The target is an antibiotic biosynthesis monooxygenase from Mesorhizobium, possibly a single domain of it. The site spans strands, neighbouring helices and loops, with hydrophobic side chains lying among charged ones.

Target sequence: MSKINQTVNGGSVFRVDKFVVPAGAREEILAKVRTTHELLRLQHGFVQDFLLEQFSGPGEFNLVTIVEWESQAAVDNVVPIVKDAHER

The binder is a nanobody (VHH) that starts as: QVQLQESGGGLVQAGGSLRLSCAASGRTISNDQMGWYRQAPGKERELVATILAPDITYYADSVRGRFTIARDNAKNTVYLQMNSLNPEDTAVYYCNAIVKNPGTGRPEDYWGQGTQVTVSS

Co-folded model of the target and the binder:
């Protein structure tokens, strides 16, 4: 199980994902990310989420998503939900 | 650190199908951004499809609806299912992995050696 770049402050767990979004794909990828985050917002233990874009040159991660959860258990519980939606 | 080996290319008639495989070794690719690119003679390499996350895929307009990228984590392998092939799909197809460098935190591209797909009219 992967541990994301978490800072345990008050018990919260942060899931951080980084992407290299292809040229021309920005709007489509952001729409899909927002759809996934809408699902996550409904889950027990969700606290907040952030979408951060980096407007730098090629060869960098240009999209970072951060989701804060109340606990590691909350993070572990959403993995099957995301995986099940993907397999449909 | 990751080695990528493509297979499944060959000669196929227009309208046919092929499935390309990209077997990874040296690391588990389940958390990596994976993709397929292609390069036809005299043209630049272009993105065909990528999996950015388990639920996020992206396709070039020229292949949308005809090609499907999929990951099989148990086999450490990424596939490209190619249906309704036409001669314009003729190219060398390359598997790509984007891996975070643990020392710098920056993305690094890894490439296979490519597999030839030739679609005859």
């Amino acid at each position: 199980m992967s541990k994301i770049n978490q800072t345990v402050n008050g018990g919260s767990v942060f899931r951080v994902d980084k992407f290299v979004v292809p040229a021309g794909a920005r709007e489509e990828i952001l729409a899909k990310v927002r759809t996934t985050h809408e699902l996550l917002r409904l889950q027990h233990g969700f606290v907040q989420d952030f979408l951060l874009e980096q407007f730098s040159g090629p060869g960098e991660f240009n999209l970072v998503t951060i989701v804060e959860w109340e606990s590691q258990a909350a993070v572990d519980n959403v993995v099957p939900i995301v995986k099940d939606a993907h397999e449909r | 650190q990751v080695q990528l080996q493509e297979s499944g290319g060959g000669l196929v008639q227009a309208g046919g199908s092929l499935r390309l495989s990209c077997a990874a070794s040296g690391r588990t690719i389940s958390n990596d951004q994976m993709g397929w690119y292609r390069q036809a003679p005299g043209k630049e390499r272009e993105l065909v499809a990528t999996i950015l996350a388990p639920d996020i895929t992206y396709y070039a307009d020229s292949v949308r609806g005809r090609f499907t990228i999929a990951r099989d984590n148990a086999k450490n392998t990424v596939y490209l299912q190619m249906n309704s092939l036409n001669p314009e799909d003729t190219a060398v197809y390359y598997c790509n992995a984007i891996v975070k460098n643990p020392g710098t935190g920056r993305p690094e591209d890894y490439w296979g050696q490519g597999t030839q797909v030739t679609v005859s009219s």

Every structure and binding outcome here is computed, not measured. Residues are numbered sequentially along each chain, not by an antibody scheme. Each candidate is made from, and compared with, the best design so far, called the parent.

## Candidate 1

Following I98->Y and P107->W in CDR3, the complex is predicted to be far less stable. In the parent, both residues rest against target V20, and P107 also meets the target loop G59, E60 and F61. The candidate has no reliable bound position. Two large rings may overcrowd this area, although their effects cannot be separated.

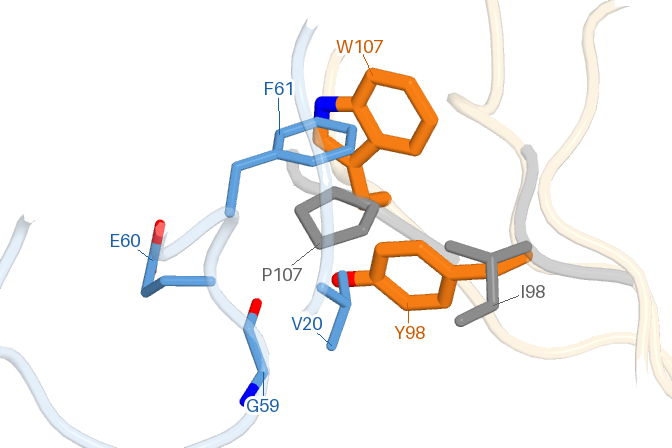
P107->W and I98->Y are overlaid on the parent's pose near target V20, G59, E60 and F61, with old side chains gray, new ones orange and target residues blue. These views use one predicted model apiece and draw its polar contacts as dashes; the text goes by what most predictions agree on, which may be fewer bonds.

## Candidate 2

Our model estimates that L52->E with P107->V greatly diminishes binding. L52, in CDR2, sits on a hydrophobic patch of target F19, V21 and I29, while P107 lies against target V20 and the loop around E60. No dependable complex emerges. Burying a carboxylate in the patch is a likely penalty, but the valine may also contribute.

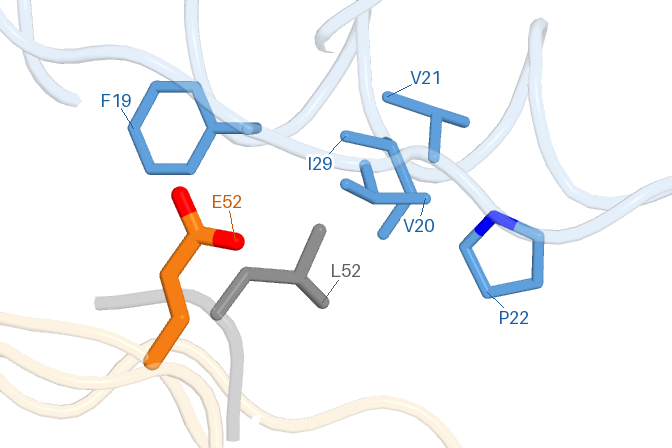
L52->E is overlaid on the parent's pose beside target F19, V21 and I29.

## Candidate 3

Within the binding region, Q33->M and Y58->F are predicted to strongly disfavor binding. Q33, in CDR1, hydrogen-bonds to the backbone of target V20, and Y58, in CDR2, lies along target A25, E28 and I29. The candidate cannot be placed with confidence. Methionine lacks glutamine's hydrogen-bonding amide and phenylalanine lacks tyrosine's hydroxyl, so either loss could matter.

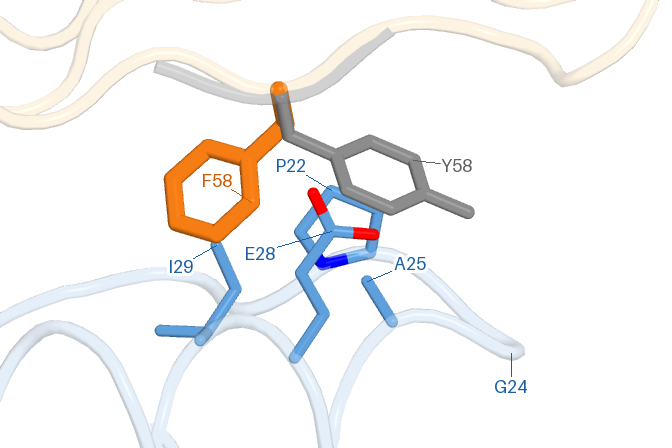
Y58->F is overlaid on the parent's pose near target A25, E28 and I29.

## Candidate 4

If L52->F and K100->E are introduced, predicted binding improves. F52 keeps leucine's contacts with target F19 and I29, though not V21. In CDR3, K100 holds a positive charge near target K18, whereas E100 forms a salt bridge with it and still touches target F61. Nearby, binder P54 gains target D17 and F19 as binder A53 loses F19.

Turning repulsion into attraction is a plausible cause, but aromatic packing may share the credit. Both replacements enter the parent.

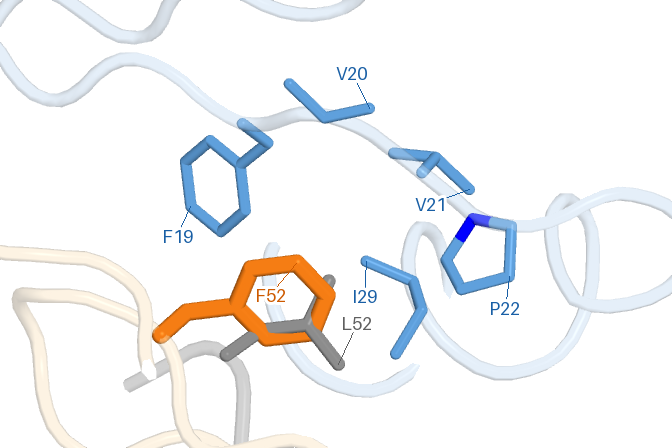
L52->F is shown with target F19, V21 and I29.

## Candidate 5

The variant carrying D55->Y and P107->A has about the same predicted affinity as the parent. In CDR2, D55 only grazes target K83 and H86, while tyrosine packs against both and V82. A107 gives up target V20 but keeps F61 and hydrogen-bonds to E60 through its own backbone. Binder P54 loses its hold on target D17, F19 and H86, so gains and losses may cancel. Neither replacement is kept.

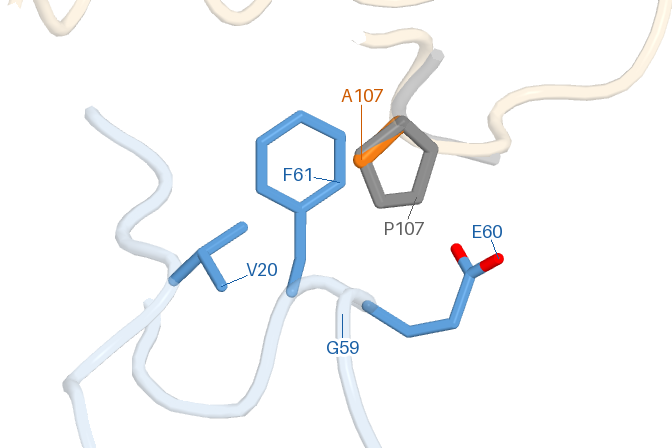
P107->A is shown with target V20, G59, E60 and F61.

## Candidate 6

Following I56->P and Y58->D in CDR2, the modelled complex is much less stable. I56 contacts target K32, V33 and H86, of which proline retains only H86. Of tyrosine's packing along the target helix, D58 keeps just I29, and it brings a negative charge close to target E28. Lost packing and repulsion probably both hurt, and proline may also constrain the backbone.

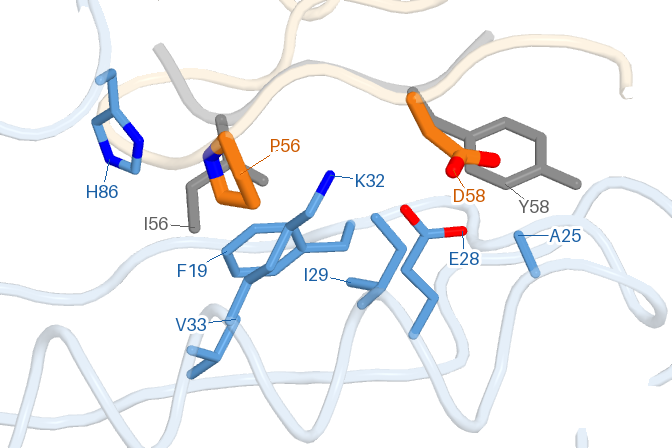
Y58->D and I56->P are shown with target E28, I29, K32, V33 and H86.

## Candidate 7

Our model estimates that R27->K leaves binding essentially unchanged. Neither side chain at this CDR1 position touches the target consistently, and the charge is conserved, so little effect is expected. Binder F52 picks up target P22 without evident benefit, and the parent stays.

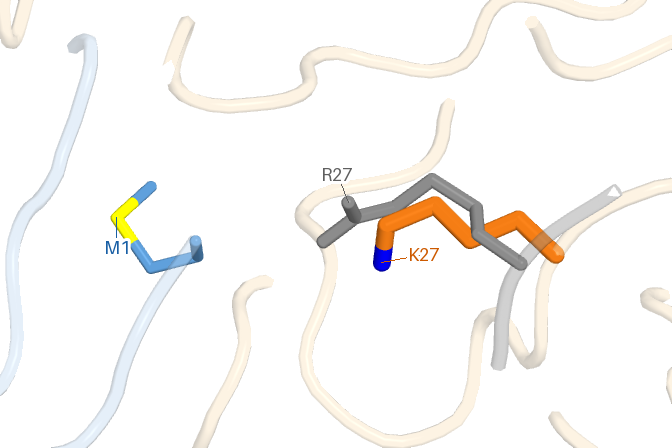
R27->K is shown with target M1.

## Candidate 8

On its own, D55->Y has a neutral influence on predicted binding. Tyrosine again turns a glancing contact into packing against target V82, K83 and H86, and binder P54 again loses target D17, F19 and its hydrogen bond to H86. That trade therefore follows from the tyrosine, and P107->A appears to cost little in candidate 5. The parent keeps D55.

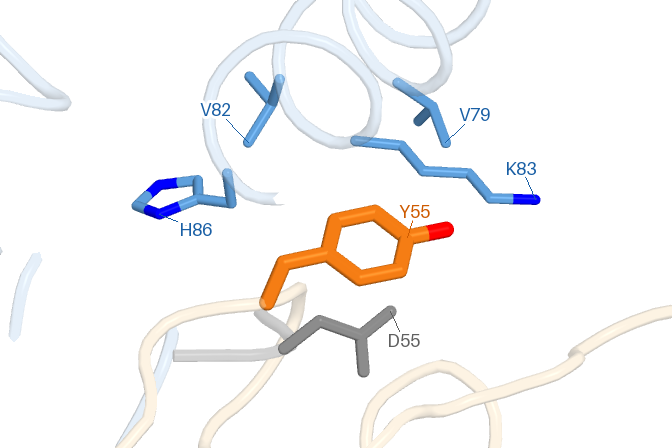
D55->Y is shown with target V79, V82, K83 and H86.

## Candidate 9

If P54->Y is introduced in CDR2, the computed verdict is improved binding. Proline rests on target D17 and F19, whereas tyrosine reaches R15, T36, L40 and V82. Binder A53 takes over the D17 contact, and binder N31 gains a hydrogen bond to target R15. The long aromatic side chain probably fills space between strand and helices that proline cannot reach. Y54 is carried forward.

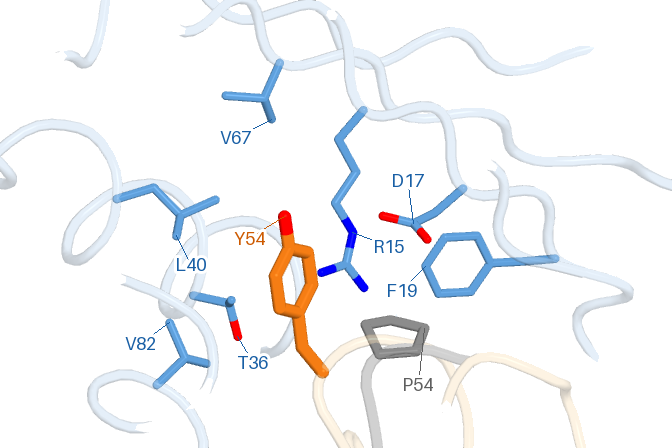
P54->Y is shown with target R15, D17, F19, T36, L40 and V82.

## Candidate 10

The variant with D55->W and V99->L shows a gain in predicted affinity. In this parent, D55 forms a salt bridge with target K83; tryptophan instead lies against target V79, K83 and H86. In CDR3, L99 makes less contact with target M1 than valine does, and binder E100 loses a salt bridge to target K3.

The broad indole covering the helix is the likelier source of the gain, though neither replacement is isolated. Tyrosine at 55 is neutral in an earlier parent, so ring size or the neighbouring Y54 may matter. Both replacements join the parent.

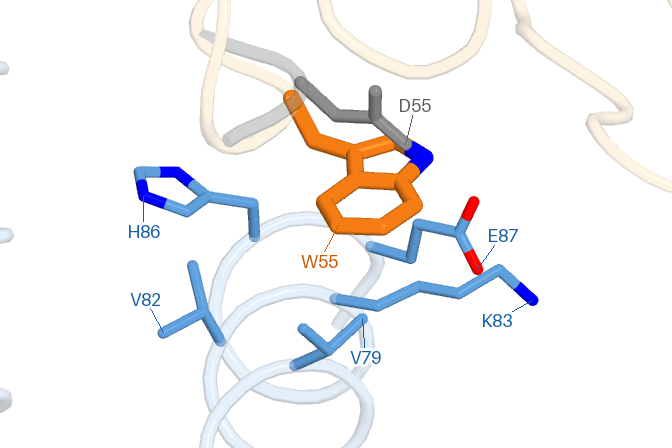
D55->W is shown with target V79, K83 and H86.

## Candidate 11

Following Q33->E, the complex is predicted to be about equally stable. Glutamate has nearly the shape of glutamine, and in the model it preserves both the packing against target V20 and the hydrogen bond to its backbone. The added charge brings no apparent advantage, and Q33 stays.

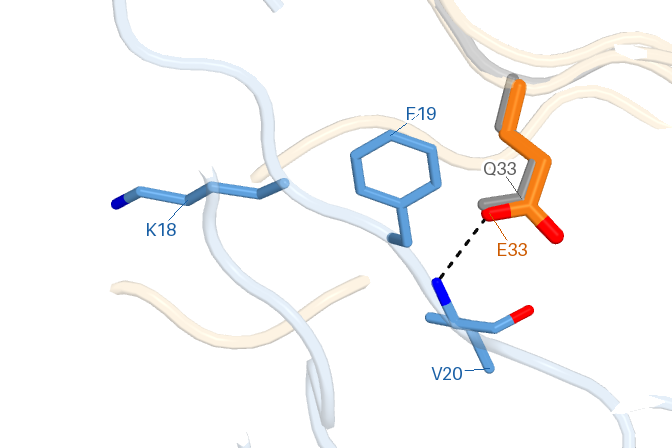
Q33->E is shown with target K18, F19 and V20.

## Candidate 12

Our model estimates that Y54->G with I56->K sharply diminishes binding. Glycine keeps none of tyrosine's contacts with target R15, T36, L40, V82 and H86, and binder N31 loses target S2 and R15. K56 still meets target K32 and V33 and adds H86, but places a lysine beside a lysine. Emptying the space around position 54 probably dominates, although the pair does not prove it.

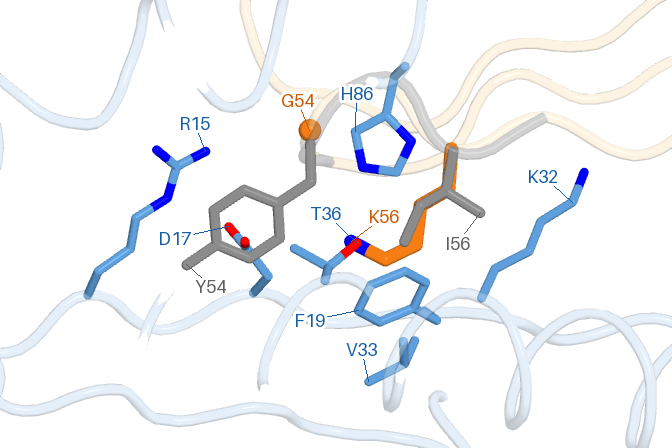
I56->K and Y54->G are shown with target R15, K32, V33, T36 and H86.

## Candidate 13

Together, T28->L in CDR1 and G105->E in CDR3 have a neutral predicted influence on binding. Binder position 28 makes no lasting target contact with either side chain, and position 105 only brushes target F61 before and after. Both seem too peripheral to matter, and neither replacement is retained.

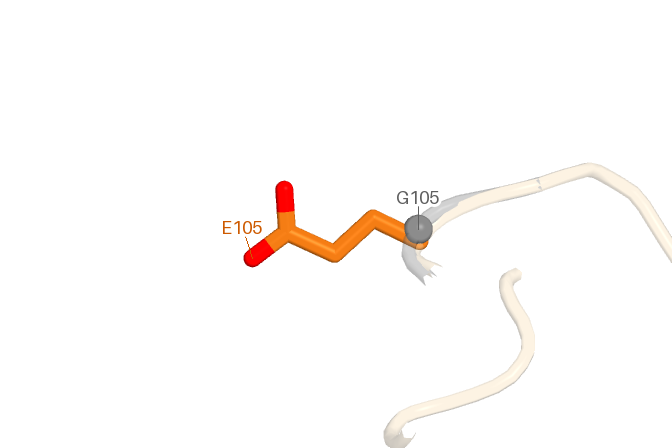
G105->E is shown with no target residue close enough to draw.

## Candidate 14

If L99->F is introduced, the prediction is no appreciable change in binding. Leucine scarcely reaches target M1, and phenylalanine finds no consistent partner. Extra hydrophobic bulk presumably offers little without a surface to cover, and L99 remains.

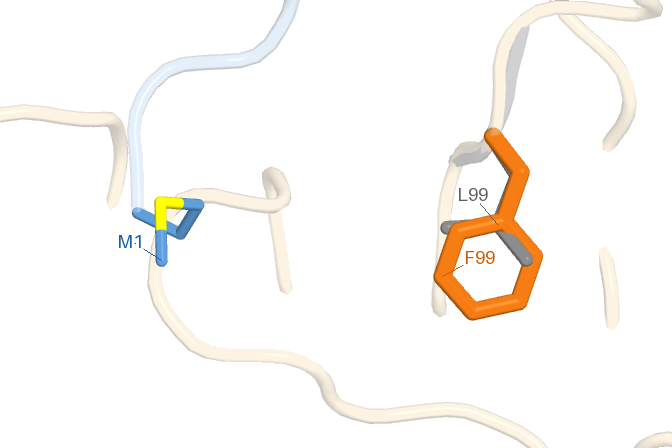
L99->F is shown with target M1.

## Candidate 15

The variant combining Y58->L and R106->S roughly matches the parent in predicted affinity. Leucine keeps tyrosine's contacts with target A25, E28 and I29 and adds P22, which binder framework residue L47 releases. In CDR3, serine loses arginine's salt bridge with target E60. Either that bridge contributes little or leucine compensates for it. The parent is unchanged.

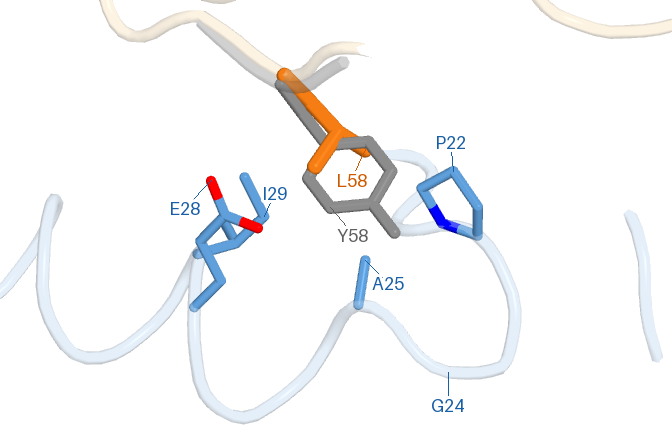
Y58->L is shown with target P22, A25, E28 and I29.

## Candidate 16

Following R27->Y and Q33->W, the computed complex is far less stable. In the parent, R27 only skims target M1, while Q33 hydrogen-bonds to the backbone of target V20. The candidate adopts no trustworthy binding arrangement. Given the marginal role of position 27, the likelier cause is a bulky indole where a slender polar side chain fits.

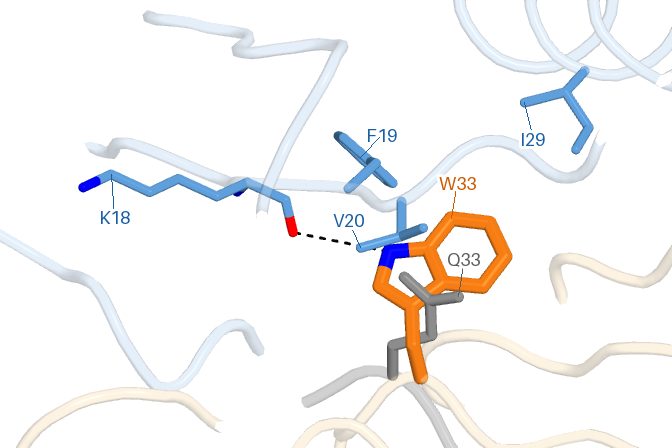
Q33->W is overlaid on the parent's pose near target K18, F19, V20 and I29.

## Candidate 17

Our model estimates that Y58->L alone leaves binding about the same. Leucine again covers target A25, E28 and I29 and adds P22, while binder framework residue R64 comes near the like-charged target K32. Position 58 thus appears to need hydrophobic packing more than a ring or hydroxyl. By inference, the R106 salt bridge is dispensable in candidate 15, and Q33->M is the stronger suspect in candidate 3. Y58 stays.

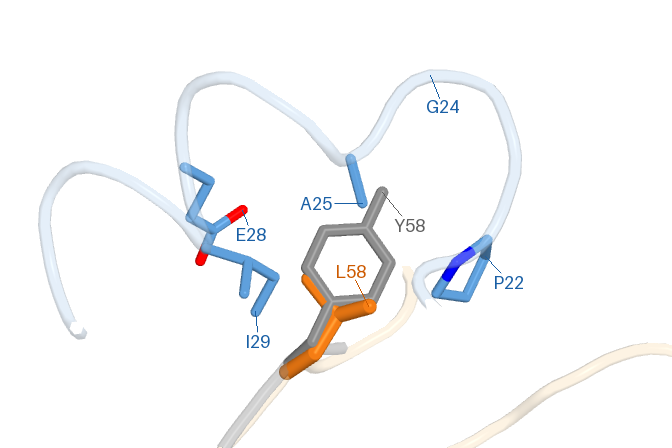
Y58->L is shown beside target P22, G24, A25, E28 and I29.

## The resulting design

Candidate 10 is the best overall, with far better predicted binding than the start. It carries L52->F, P54->Y, D55->W, V99->L and K100->E.

Final sequence: QVQLQESGGGLVQAGGSLRLSCAASGRTISNDQMGWYRQAPGKERELVATIFAYWITYYADSVRGRFTIARDNAKNTVYLQMNSLNPEDTAVYYCNAILENPGTGRPEDYWGQGTQVTVSS

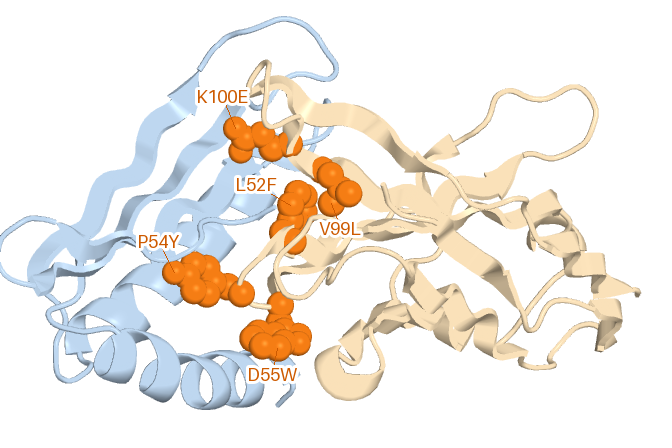
The whole final complex is shown with the target pale blue, the binder pale orange and side chains that differ from the start as orange spheres.

The predictions favor a binder whose CDR2 presents a broad hydrophobic face. The clearest gain is tyrosine at 54, reaching target R15, T36, L40 and V82. Around it, F52 covers target F19 and I29, W55 lies on target V79, K83 and H86, and I56 meets target K32 and V33. Tyrosine or leucine serves at 58. Outside CDR2, the predictions favor glutamine or glutamate at 33 for the backbone of target V20, and glutamate at 100 opposite target K18. Support for F52, W55 and E100 comes only from paired replacements.

The changes to avoid, also inferred from pairs, are charge at binder positions 52, 56 or 58, proline at 56, glycine at 54, nonpolar or bulky side chains at 33, and large rings at 98 and 107 together.